# Shaping a minibinder against UPF0225 protein D7004_06760

The target is UPF0225 protein D7004_06760 from Pedobacter.

Target sequence: MNISNCPCGSGLQYENCCQPYHLKVADAPTAEALMRSRYSAFVVADGDYLYETTHPNKRKGNSKDAYLQSAKNTKWLKLEIISAGYDIVEFKAFYLNKKFQTDVLHEKSNFKLIDEKWYYVDGQFY

Starting binder: QPDVDVDAVFDLIEKYAKITSDIDEAADLVLEEAGLIEGDSPEERRIYENQREIIEIYLERIQ

Backbone model:
């Protein structure tokens, strides 16, 4: 299946939004861009991208394959950005539950810029 | 509330995406064959509408 519209909901095509980051042609320039690209990586099951963009101290010994399997376990429906600051992004990610209905993950995520690359650190869940 | 056979619903989504490009028509067929009916209460109608929305999202991704 070809993905044309970016899963992150930016309104751009994937190849002009998150795909360059997944292909490692460019780095996400802001915390919001990183968060959007990580959401898209969950949708397209890009475990390498999820692993590499998680702060090394927060990987908890998980392998790239563990991130891949995590991405495959959830069927994501859409992303809504509530607010985006310099290093913190609040969002709602909507997903399919076992009753074939929409549930929501509401998170305020922390990010850190290290050597000109953004990393996901951790988050608060609501 | 009854559990739904999610895998069966996705099989139907793939089936009807190949039969018609009309999202509304495909969603109707998936809902009908999956036995996902619009109930009588406001809550049951909201659930049905949510389930239709999910089906439409995946039909659009396949298109």

All structures and outcomes here are computed predictions, not measurements.

## The helices facing target L77, L96 and F100

Q: What does F10Q/I47Y do to the starting binder?

A: It is expected to reduce affinity. Originally, binder F10 in helix 1 rests against target K75, L96 and F100, while binder I47 in helix 3 meets target Q101. Glutamine may cover that largely nonpolar patch poorly, but the candidate cannot be placed reliably, so the start remains the running best.

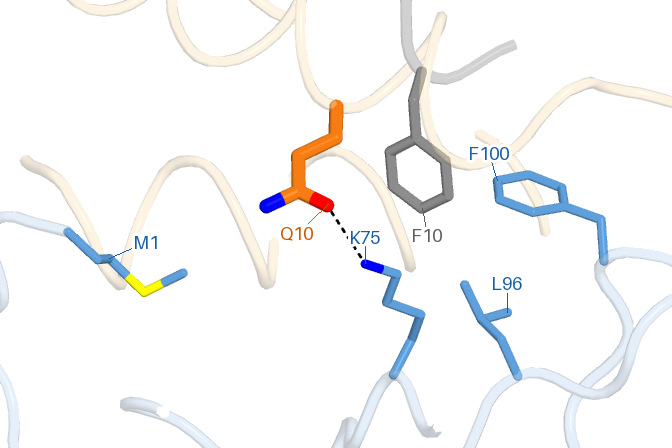
F10Q beside target M1, K75, L96 and F100, with the old side chain gray, the new one orange and target residues blue. Here and below, any dashes link polar atoms that lie close in one sampled model; the description keeps to bonds found in a majority of the models.

Q: How does Q51E/I54V/I57L/R61V fare in helix 3?

A: The modelled interaction gets weaker. In the running best, binder I54 and I57 both touch target L77, and binder Q51 and R61 hydrogen-bond to the target backbone. The new binding position is uncertain, and no single mutation can be blamed.

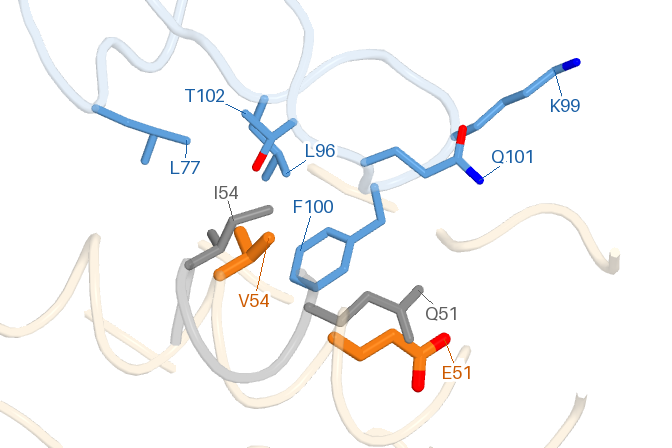
I54V and Q51E with target L77, L96 and K99 through T102.

Q: What follows from V9A/I13Y/Q51F/I54E?

A: Predicted affinity falls, and no dependable complex emerges. Binder V9, Q51 and I54 originally touch target F100, while binder I13 has no steady partner. Putting a charge at position 54, among hydrophobic target residues, is one plausible cost.

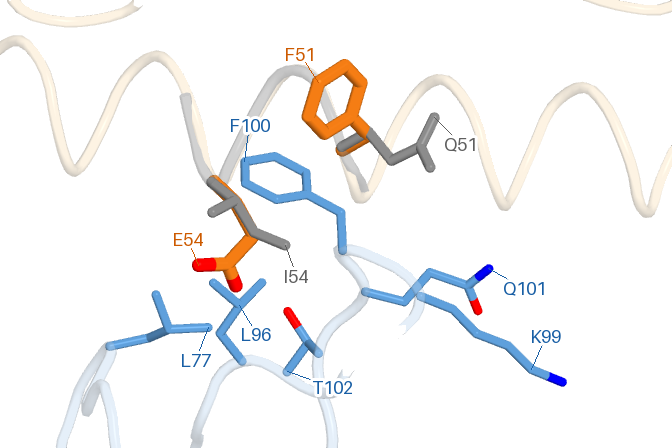
I54E and Q51F laid onto the earlier pose, with target L77, L96 and K99 through T102.

Q: What is the effect of F10P/Q51M/I55L/I57A?

A: This set is expected to reduce affinity. The candidate's placement is unclear, but proline may disrupt helix 1 as well as removing an aromatic ring, and alanine offers target L77 less surface than binder I57 does.

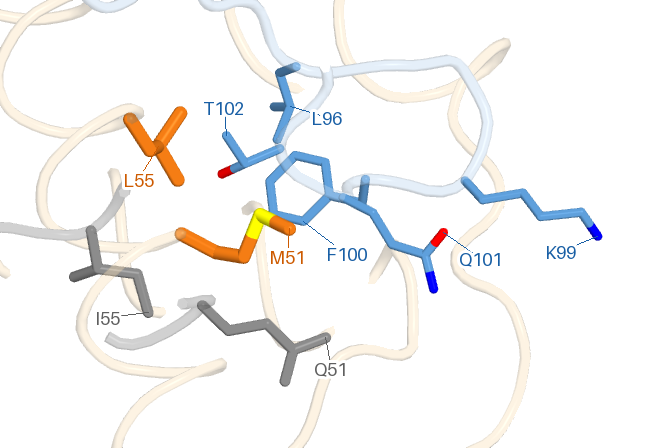
Q51M and I55L near target L96 and K99 through T102.

Q: How does N50T/Q51T compare with the running best?

A: The modelled interaction gets much stronger, and this becomes the running best. Binder N50 and Q51 give up hydrogen bonds to target T102 and K99, respectively. Binder T50 now lies against target F100, which binder T51 only grazes.

Contacts also shift elsewhere: binder D7 gains a salt bridge to target K75, binder R46 bonds to the target K99 backbone, and binder V6 reaches target L96. The small, branched threonines may let the helices settle differently, though their separate contributions are unknown.

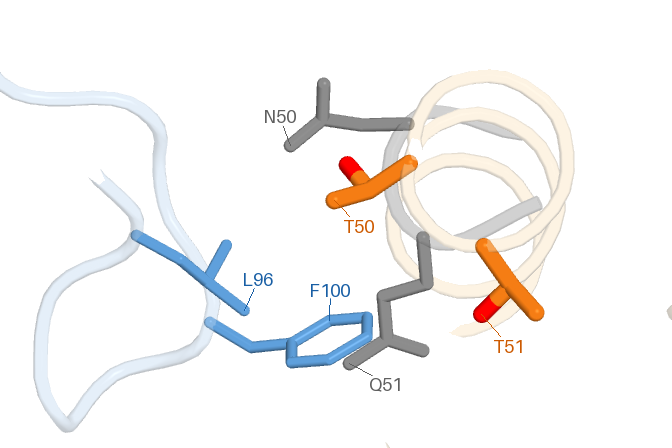
N50T and Q51T with target L96 and F100, the old binder laid onto the new pose.

Q: What happens with V6I/K18R/E44D/I54V?

A: It is expected to enhance affinity, and all four mutations carry forward. Binder I6 keeps valine's contacts with target K75, L96 and K98 and adds N97 and F100. Binder position 54 moves from target L96 and F100 to L77, while positions 18 and 44 still have no steady partners. Isoleucine's extra reach is a plausible contributor, but it is not tested alone.

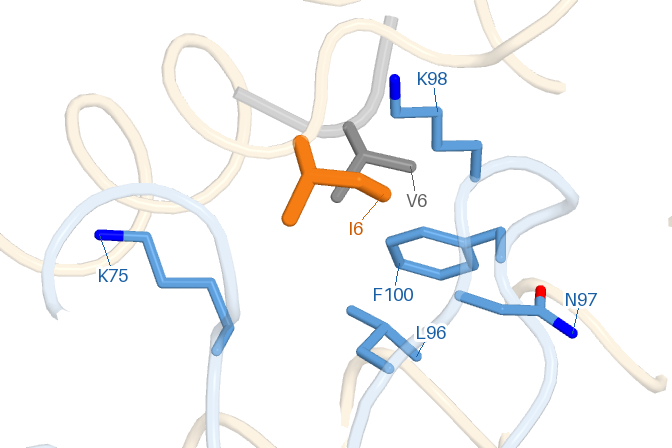
V6I among target K75, L96, N97, K98 and F100.

Q: What does F10R/I57E do?

A: Predicted affinity drops sharply, leaving no trustworthy binding position. In the running best, binder F10 covers target K75 and L96, and binder I57 meets target L77. Both mutations put charges into nonpolar packing sites, and arginine may also repel target K75.

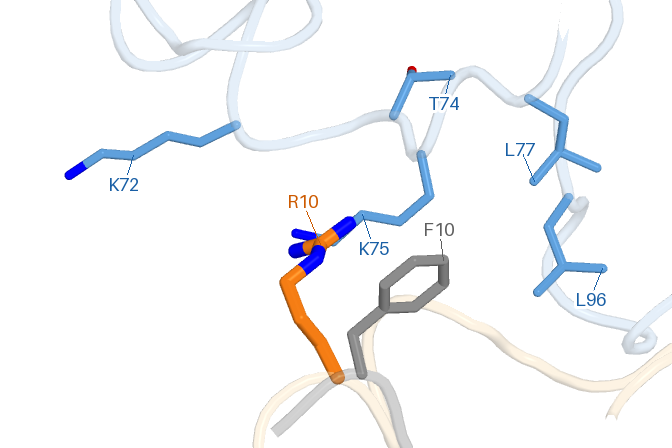
F10R laid onto the earlier pose, with target K72, T74, K75, L77 and L96.

Q: How does I6V/V9I/V54F/E60I fare?

A: The modelled interaction gets much weaker. Binder V6 loses target N97, K98 and F100, while binder I9 and I60 keep their predecessors' contacts. The bulky binder F54 touches target K75 and L96 as well as L77, but binder R61 loses its bond to the target L77 backbone. Thinner packing at position 6 or crowding at 54 could be responsible.

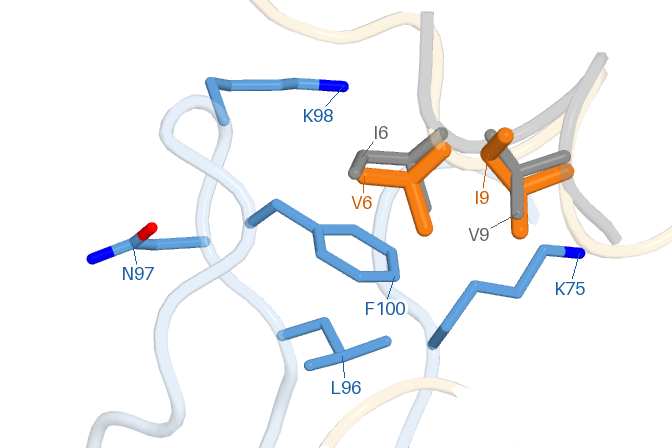
I6V and V9I with target K75, L96, N97, K98 and F100.

## The binder's ends and the target's loops

Q: What does E60S change near the end of helix 3?

A: Predicted affinity is essentially unchanged, so E60 stays. Either residue bonds to target N5 through its own backbone, which probably explains why the side chain matters little.

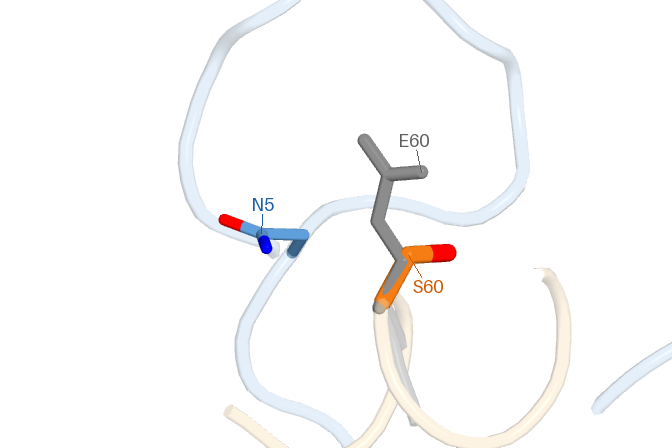
E60S beside target N5.

Q: What is the effect of V4Y in the binder's opening loop?

A: This mutation is expected to enhance affinity, and it joins the running best. Binder Y4 retains the backbone bond with target K98 and the packing against F100, and adds contact with target K99. Its broad ring may cover this loop better, even though binder T51 eases away from target F100.

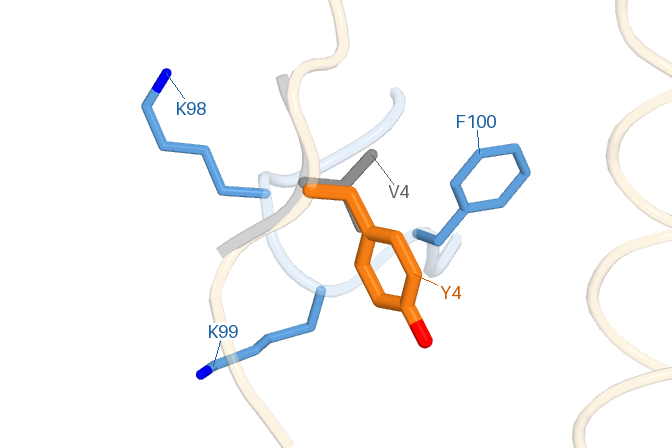
V4Y against target K98, K99 and F100.

Q: How does E14D/R61A compare?

A: The modelled interaction weakens. Binder R61 touches target V43 and hydrogen-bonds to the backbone of target S4, N5, W76 and L77, whereas alanine keeps only a bond to N5. Binder position 14 merely brushes target M1 either way, so losing the arginine is the likelier cause.

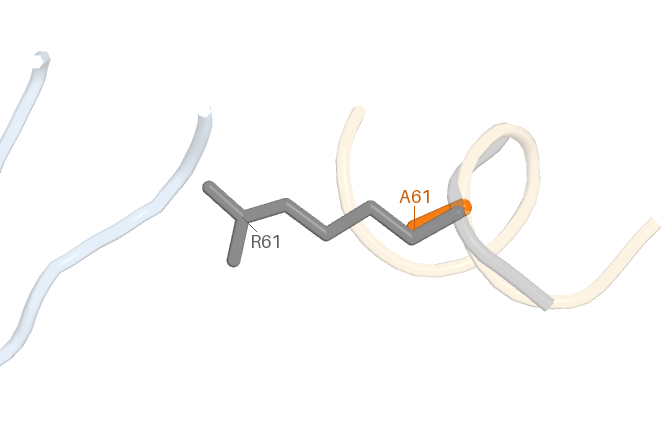
R61A, with the old binder laid onto the new pose and no target residue near enough to draw.

Q: What follows from I62V?

A: Expected affinity stays about level, and I62 is retained. Both residues only skim target M1, N2 and S4, so there seems to be little packing to lose.

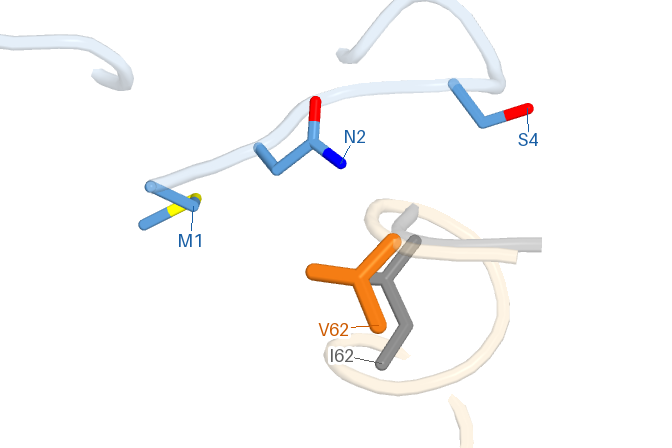
I62V near target M1, N2 and S4.

Q: What happens with D3W?

A: It is expected to reduce affinity. Tryptophan still touches target K98 but cannot reproduce aspartate's salt bridge to target K99, and binder Q1 also loses its bond to that lysine. Negative charge appears to suit this lysine pair better than bulk.

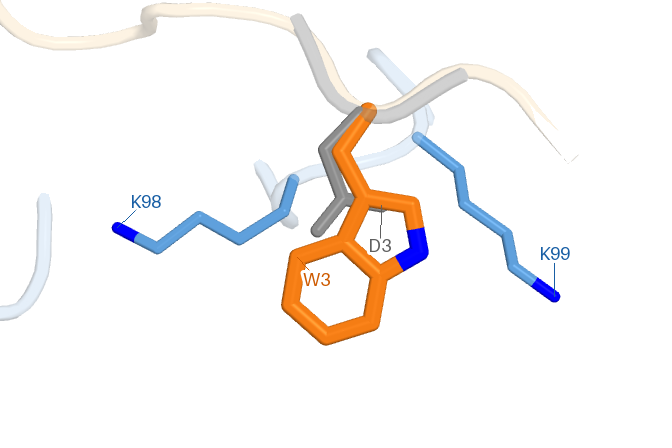
D3W beside target K98 and K99.

Q: How does Y4F fare?

A: The modelled interaction gets weaker. Binder F4 keeps the backbone bond with target K98 and the packing against K99 and F100, and even adds packing with K98. Only a hydroxyl is removed, and the contacts do not explain why it matters.

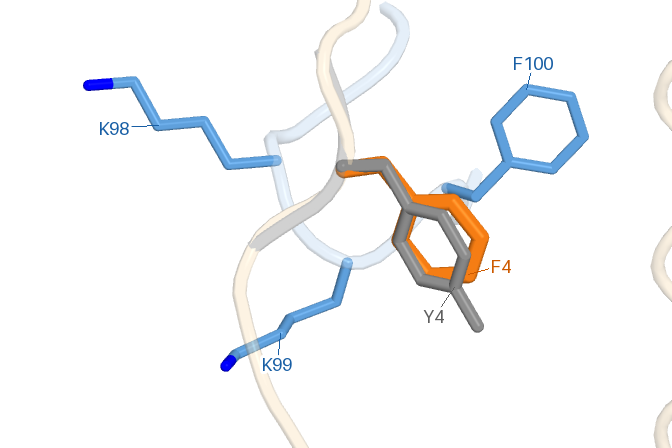
Y4F with target K98, K99 and F100.

## Helix 3 and the terminal loops

Q: What does T51I/R61G do?

A: It is expected to reduce affinity greatly. Binder I51 sits more firmly on target F100, but binder G61 keeps only a backbone bond to target N5. Farther away, binder D3 loses its contacts with target K98 and K99. Glycine may both remove an anchor and loosen the helix, though T51I could share the blame.

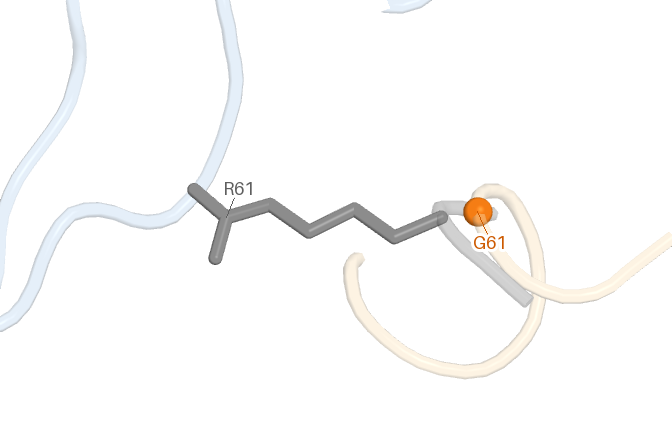
R61G, with the old binder laid onto the new pose and no target residue within drawing range.

Q: What is the result of Y4V/T51R?

A: The modelled interaction becomes far weaker, with no reliable arrangement of the two proteins. Y4V undoes the earlier gain beside target K99. T51R may add to the cost by placing a long, charged side chain where threonine just grazes target F100.

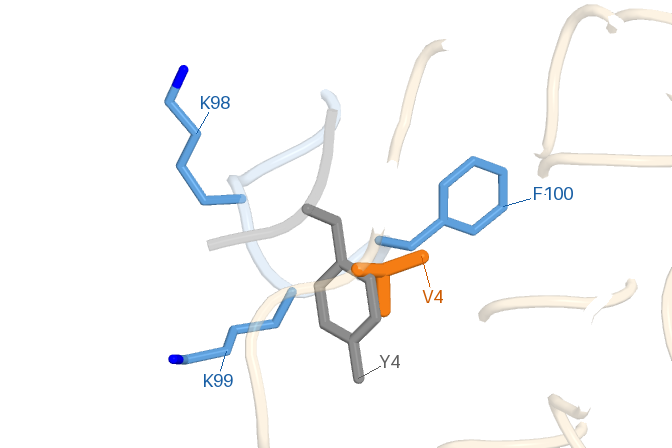
Y4V near target K98, K99 and F100.

Q: How does I47S/Q63M compare?

A: Predicted affinity falls steeply, and the new contacts are uncertain. In the running best, binder I47 leans on target F100, and binder Q63 bonds through its backbone to target S4. Methionine could in principle keep that bond, making the loss of hydrophobic I47 the stronger suspect.

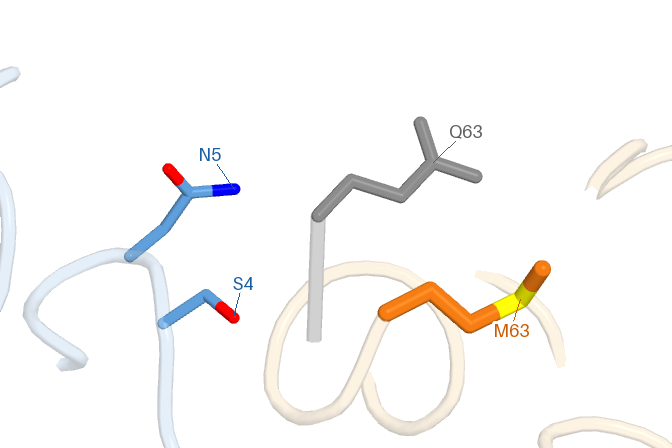
Q63M beside target S4 and N5.

Q: What happens with Y58F/R61L?

A: The modelled interaction is about as strong as before, so the running best stands. Binder L61 loses arginine's contacts with target V43, W76 and L77, but keeps the backbone bonds to S4 and N5 and nestles against target I3 and P7. Binder F58 meets target M1 more closely, and binder F10 gains target L77. This nonpolar packing may offset the lost hydrogen bonds.

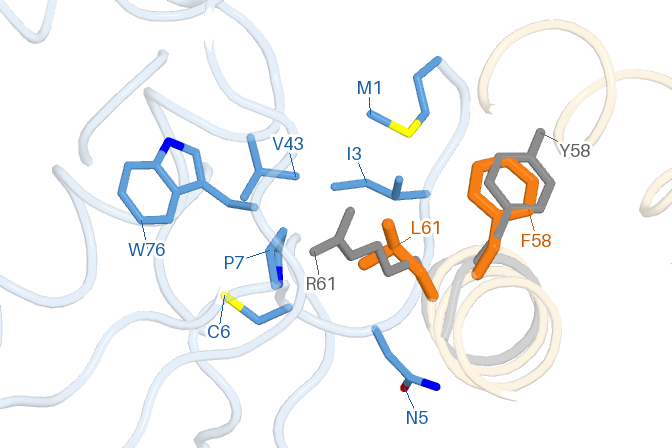
R61L and Y58F with target M1, I3, N5, C6, P7, V43 and W76.

## The whole interface

The best design carries V4Y/V6I/K18R/E44D/N50T/Q51T/I54V and is predicted to bind far more strongly than the start.

Final binder: QPDYDIDAVFDLIEKYARITSDIDEAADLVLEEAGLIEGDSPEDRRIYETTREVIEIYLERIQ

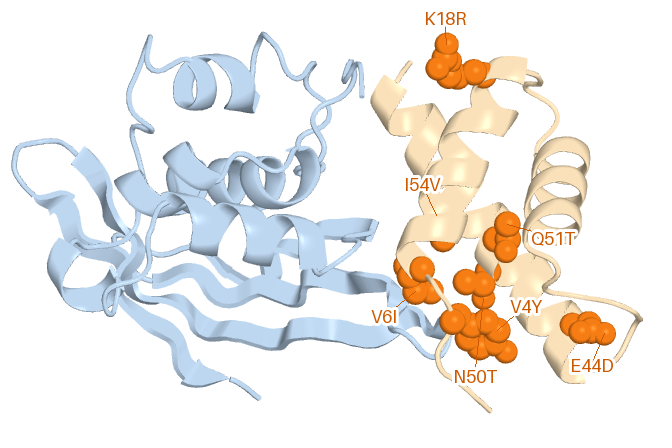
The final complex, with the target pale blue, the binder pale orange and side chains that differ from the start as orange spheres.

The predictions favor nonpolar cover over target L77, L96 and F100. Binder Y4, I6, V9, I47 and T50 surround target F100, binder I6 and F10 cover target L96, and binder V54 and I57 meet target L77. Threonines at binder positions 50 and 51 are favored as a pair, and tyrosine at 4 is preferred to valine or phenylalanine.

Around that patch, acidic binder D3 and D7 pair with target K99 and K75. Binder position 61 seems to need a substantial side chain, either arginine or, alongside F58, leucine, while 60 and 62 tolerate the smaller residues tried.

The predictions argue against trading binder D3 for tryptophan. On the less direct evidence of combined mutations, they also disfavor charges at binder positions 10, 51, 54 and 57, proline in helix 1, and very small residues at 47 or 61.